User: The target is a MarR family transcriptional regulator from Methanomicrobia. Where does my 86-residue minibinder meet it?

Target: MNEKGPYHCPVEAALAVIGGKWKALIIWQLKGGTLRFTQLTERLPMVSPRMLTKQLRELEDDGVISRKIYPEVPPRVEYSLTALGTSVIPVLESLCAWGSEYLLHNGCPLPEKNCQGESST

Starting binder: SSEEEFEEIIDIIEDVIDDNFMFVDMVADGEELENVDEKTLDNRLSLLKAYIEFMEENGYSDHKFYKELQKAYEEIKIVKKVLKAQ

Reply: The target's site combines basic residues (R36, R50, K54, R57, R67) with nonpolar patches around F37, I69, V77 and the P71 to P75 loop. The binder covers it with helices 1 and 3. All structures and binding effects here are model predictions, and experiments might show something different.

User: What does the first round's substitution, F65L, do to the binder?

Reply: Predicted affinity is essentially unchanged. F65, in helix 3, has no lasting contact with the target, and leucine only grazes target R57. The starting design remains the running best.

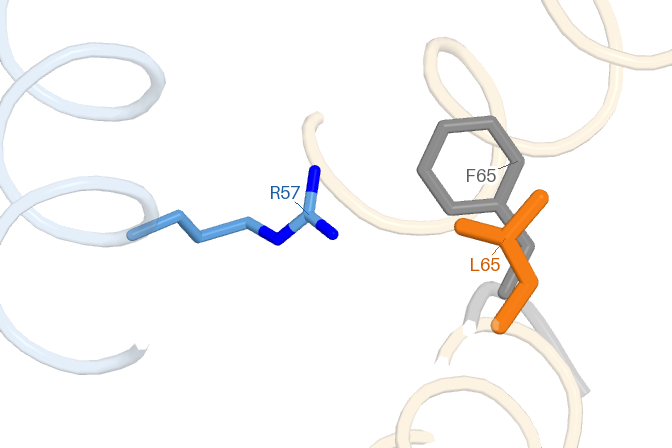
F65L beside target R57, with the old side chain gray, the new one orange and target residues blue. Throughout, dashed lines are the polar contacts of just the one model drawn; the discussion ignores those that don't recur across predictions.

User: What about V79Y?

Reply: It is expected to reduce affinity. Tyrosine in helix 3 rests against target P75, which valine only brushes, but binder A28, I78 and V82 lose contact with target R76, I69 and P71, respectively. The larger ring may unsettle the surrounding fit.

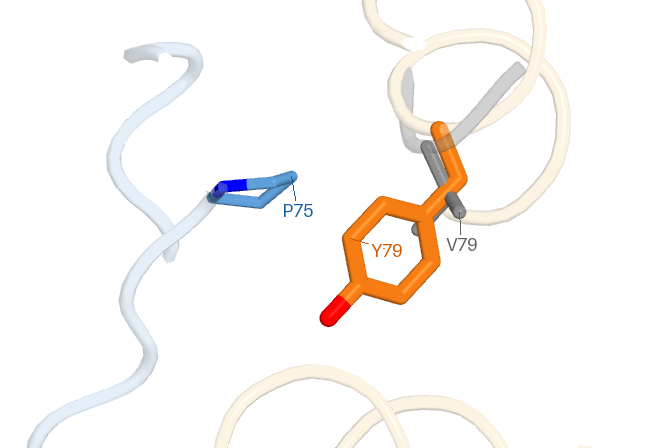
V79Y beside target P75.

User: And A28E/E75S?

Reply: Predicted affinity falls sharply. Originally, A28 in helix 1 nestles against target R76 and V77, while E75 in helix 3 forms a salt bridge with target R67 and touches I69. The variant cannot be placed reliably on the target, so its contacts are unknown, and neither substitution can be blamed alone.

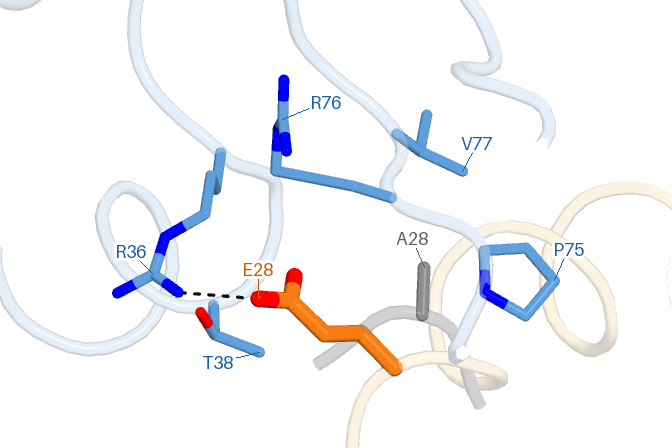
A28E with target R36, T38 and P75 to V77.

User: How does Q86T fare?

Reply: It comes out about level in the prediction. The binder's terminal glutamine lies against target V73, whereas threonine hardly reaches it, suggesting that this contact matters little. Q86 stays.

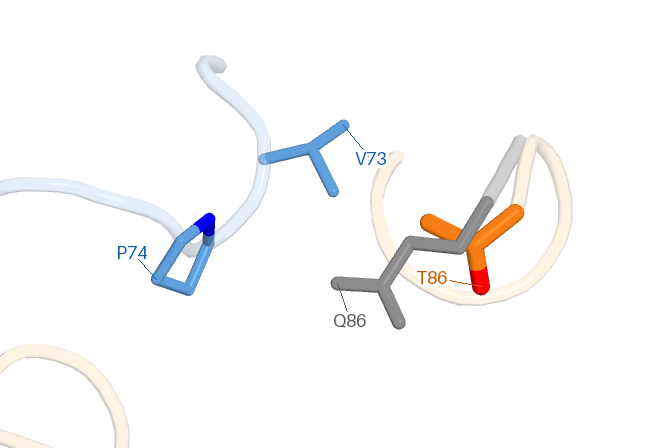
Q86T near target V73 and P74.

User: What happens with D29A?

Reply: This is a predicted loss. D29, in helix 1, forms a salt bridge with target R36 and hydrogen bonds to T38 and the backbone of F37 and T38. Alanine still touches T38, but lacks the carboxylate for those bonds, which probably explains the cost.

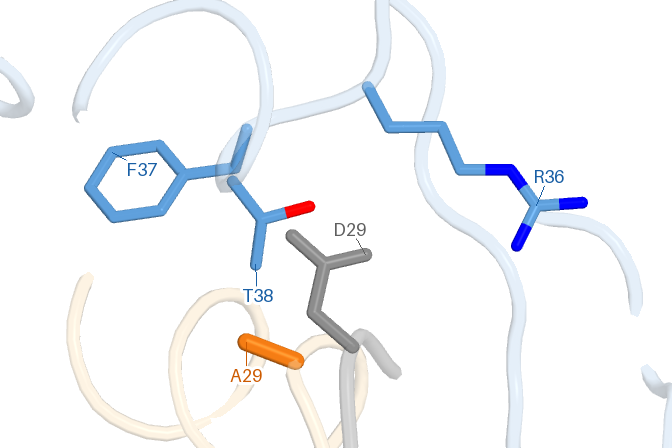
D29A with target R36, F37 and T38.

User: And F21Y/K71Y?

Reply: The pair comes out behind in the prediction. Y21 in helix 1 keeps phenylalanine's contacts with target R57 and R67. In helix 3, Y71 gives up lysine's salt bridge to target E60 and finds no replacement. That is a plausible cause, though the effects are not separated.

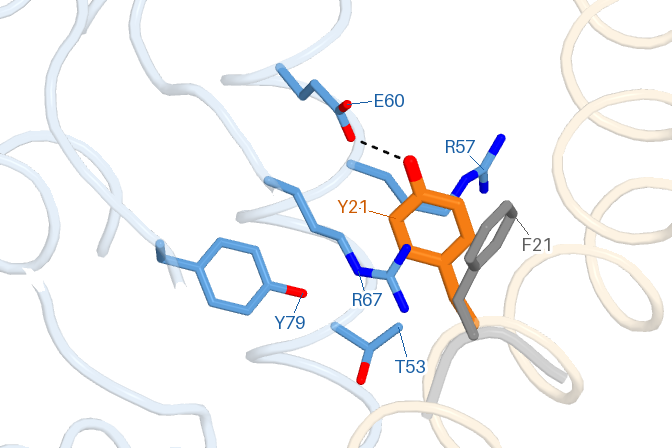
F21Y among target T53, R57, E60, R67 and Y79.

User: What does A28L do?

Reply: Predicted affinity falls. Leucine reaches target I69 and P75 and keeps V77, but loses alanine's contact with R76 and its backbone hydrogen bond to R36. Binder V82 also loses part of its hold on the target loop, so the added bulk may disturb the seating.

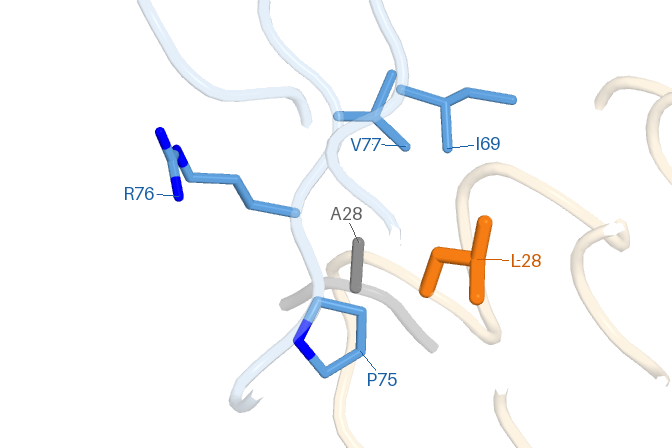
A28L with target I69, P75, R76 and V77.

User: How about D29T?

Reply: It is expected to be a weaker binder. Threonine only skims target F37 and T38, without aspartate's salt bridge or hydrogen bonds, and binder A28 loses its bond to target R36. A hydroxyl apparently cannot replace the carboxylate.

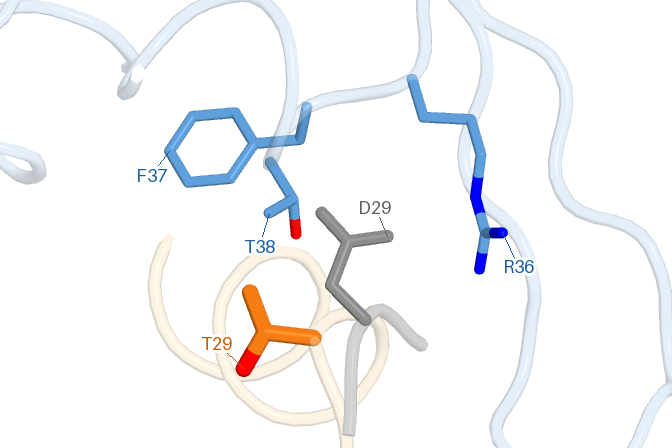
D29T beside target R36, F37 and T38.

User: And D15Q/A28H?

Reply: The predicted loss is large. In helix 1, Q15 loses aspartate's salt bridge to target R50. H28 adds contacts with target I69 and P75 but drops the backbone bond to R36. Lost charge pairing and crowding could both contribute.

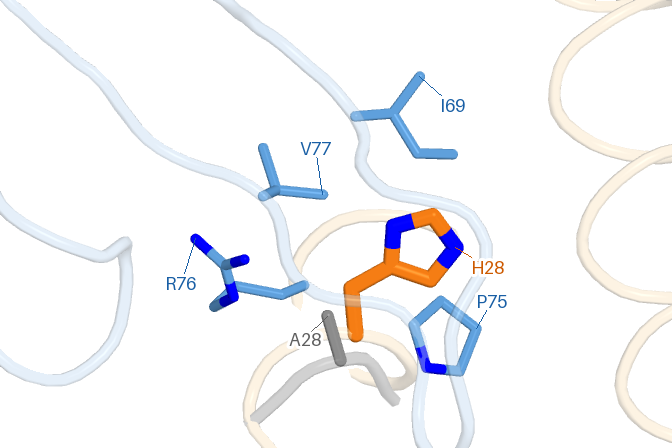
A28H against target I69 and P75 to V77.

User: What about A28V?

Reply: It comes out far behind in the prediction. Valine adds contact with target P75, yet the backbone bond to R36 disappears, and binder V82 loses target V73 and P74. Valine fares worse than the larger leucine, so size is not the whole story; branching near the backbone may suit this helical position poorly.

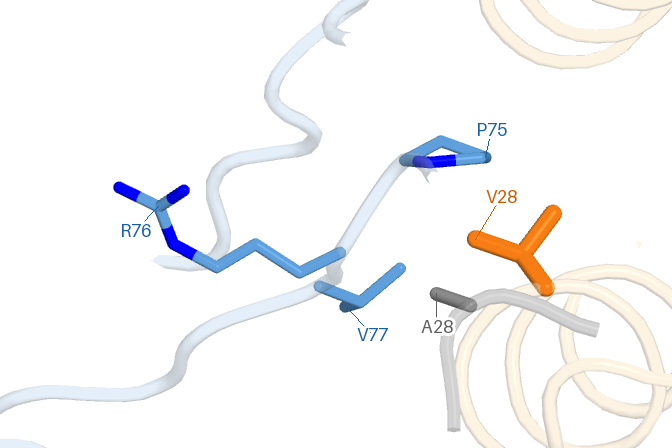
A28V with target P75, R76 and V77.

User: How does E14T/V27A compare?

Reply: It is expected to reduce affinity. Both positions are in helix 1. T14 lacks glutamate's salt bridge to target K54, while neither valine nor alanine at 27 steadily touches the target. The missing bridge is a doubtful explanation, since it also vanishes with F65L at no apparent cost.

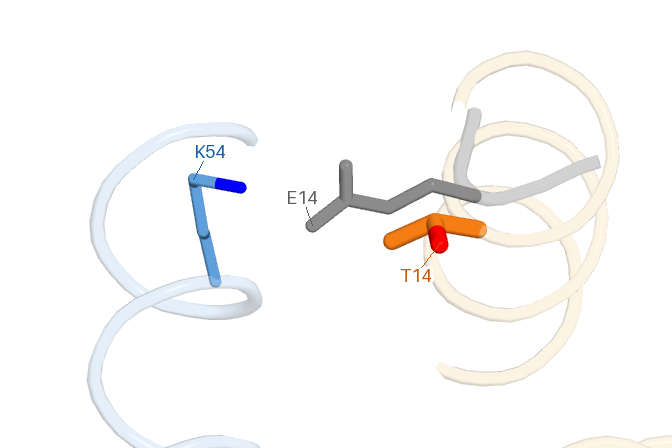
E14T near target K54.

User: And F21V/K71R?

Reply: Predicted affinity rises, and this becomes the running best. V21 sits against target T53 and R57, where phenylalanine meets R57 and R67. R71 keeps the salt bridge to target E60 and adds a hydrogen bond to the backbone of R67, despite their like charges. Arginine's branched tip may help by serving both partners, but neither substitution can take sole credit.

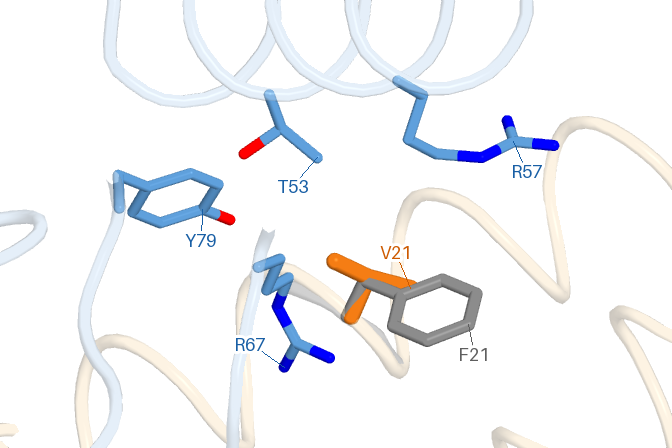
F21V among target T53, R57, R67 and Y79.

User: From that design, what does D29H/R71L do?

Reply: It is expected to be a much weaker binder. The binder shifts on the target, with H29 touching target F37, T41 and P49 in place of aspartate's polar network. L71 loses arginine's bonds to target E60 and R67. Losing polar anchors on both helices may explain the movement.

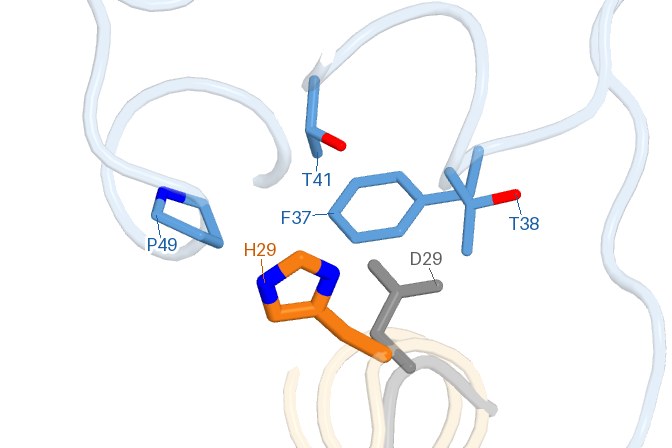
D29H with target F37, T38, T41 and P49, the old binder overlaid on the new pose.

User: What about M26I/V82L?

Reply: Predicted affinity drops steeply. Position 26 in helix 1 still touches target F37, and position 82 in helix 3 still meets target P71, E72, V73 and P75. The contacts do not explain this result.

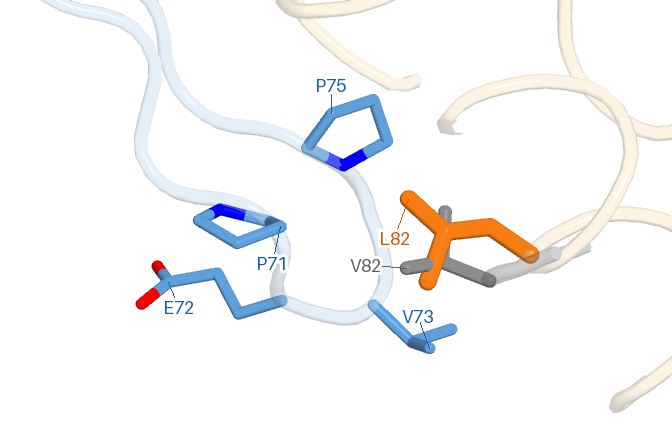
V82L along target P71, E72, V73 and P75.

User: And D29Q?

Reply: This brings a large predicted loss. Glutamine keeps a hydrogen bond to target T38, but not the R36 salt bridge or the bonds to the target backbone. Binder A28 also loses its bond to R36. Aspartate's charge and short reach both seem to matter.

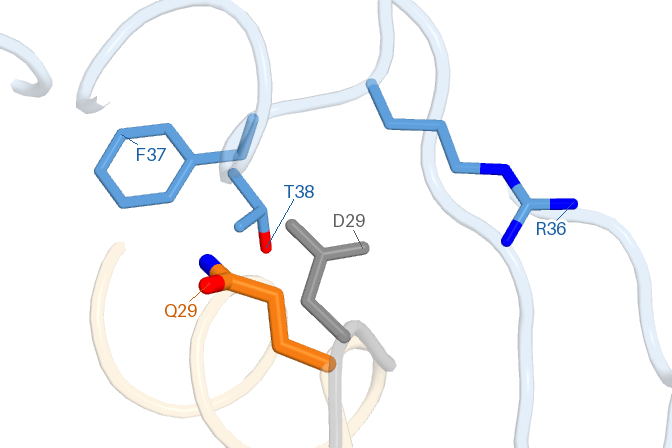
D29Q near target R36, F37 and T38.

User: How does E75Q/I78W do?

Reply: It lands far behind in the prediction. Q75 turns the salt bridge with target R67 into a hydrogen bond. W78, also in helix 3, keeps target P71 but exchanges I69 for P75, and binder R71 loses its bond to the target backbone. Lost charge, added bulk or both may be responsible.

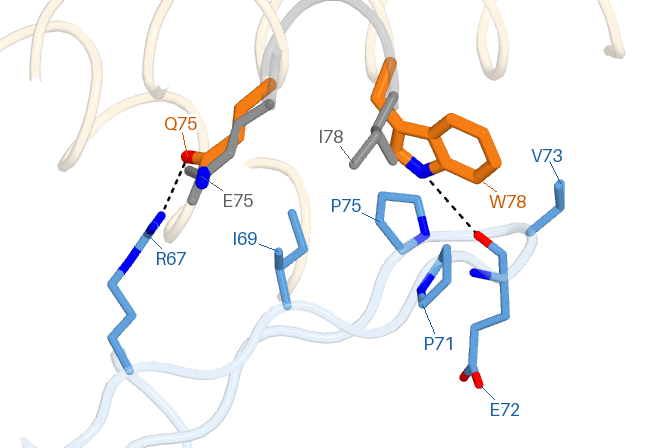
E75Q/I78W with target R67, I69, P71 and P75.

User: What about D25Q/E31W?

Reply: The pair is expected to reduce affinity greatly. In helix 1, Q25 hydrogen bonds to target T53, R67 and Y79, but lacks aspartate's salt bridge to R67. In a binder loop, W31 hydrogen bonds to target T38, which glutamate only grazes. Binder D19 also loses a salt bridge to target R50. The new bonds apparently fail to compensate, though each substitution's share is unknown.

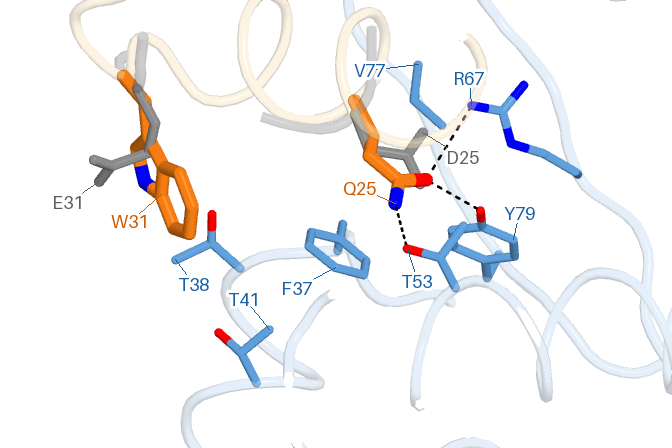
D25Q/E31W with target F37, T38, T53, R67 and Y79.

User: And V21E?

Reply: Predicted affinity falls a long way. Glutamate gains a salt bridge to target R57 but gives up valine's snug contact with T53 and R57, while binder R71 loses its bond to the backbone of target R67. Enclosing a charge here may cost more than the bridge repays.

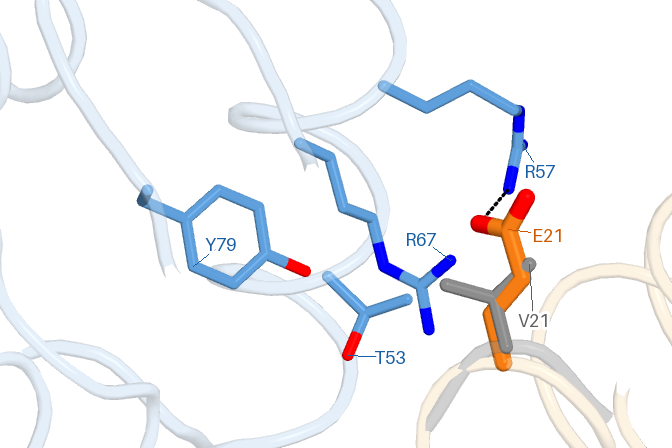
V21E among target T53, R57, R67 and Y79.

User: What does D18T do?

Reply: It is expected to enhance affinity and joins the running best. D18 in helix 1 forms a salt bridge with target R57. Threonine hydrogen bonds to R57 instead and fits against target R50, T53 and K54. That broader contact, plausibly helped by its methyl group, seems to outweigh losing both this bridge and the one from binder E14 to target K54.

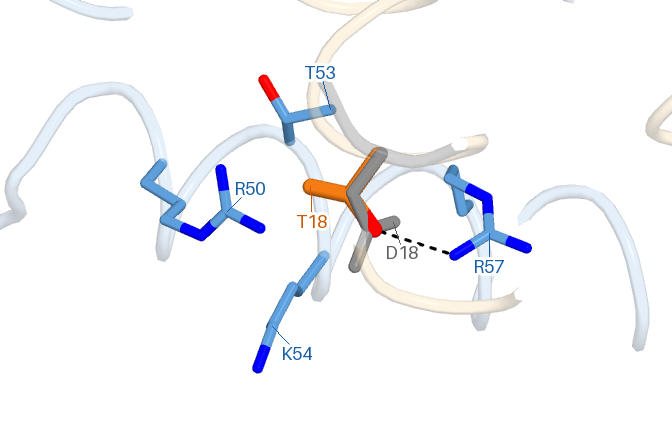
D18T with target R50, T53, K54 and R57.

User: Which design is best overall?

Reply: The one carrying D18T/F21V/K71R, which is expected to be a much stronger binder than the start and has a confidently predicted interface.

Final binder: SSEEEFEEIIDIIEDVITDNVMFVDMVADGEELENVDEKTLDNRLSLLKAYIEFMEENGYSDHKFYKELQRAYEEIKIVKKVLKAQ

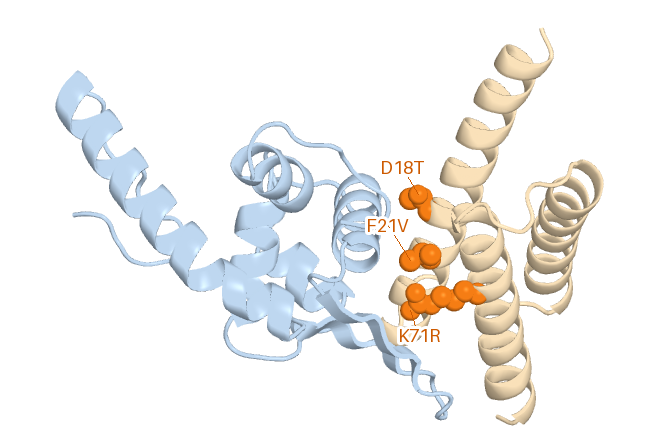
The final complex, with the target pale blue, the binder pale orange and the side chains of D18T/F21V/K71R as orange spheres.

User: What does this target want from a binder?

Reply: The predictions favor acidic side chains at particular places. The clearest case is binder D29, bonded to target R36, F37 and T38, where alanine, threonine and glutamine each lower predicted affinity. Binder D25 and E75 pair with target R67, and binder D15 with target R50, though their importance is inferred only from paired substitutions.

Near target T53 and R57, they favor compact, uncharged residues: threonine at binder 18 and valine at 21. Valine's gain comes together with arginine at 71, which bonds to target E60 and the R67 backbone. Binder M22, M26, I78 and V82 supply nonpolar contact, and position 28 does best as alanine.

They argue against enlarging 28, placing tyrosine at 79, or putting acids at 18 and 21 merely because the target is basic. Even conservative changes call for care, as the large predicted loss with M26I/V82L shows.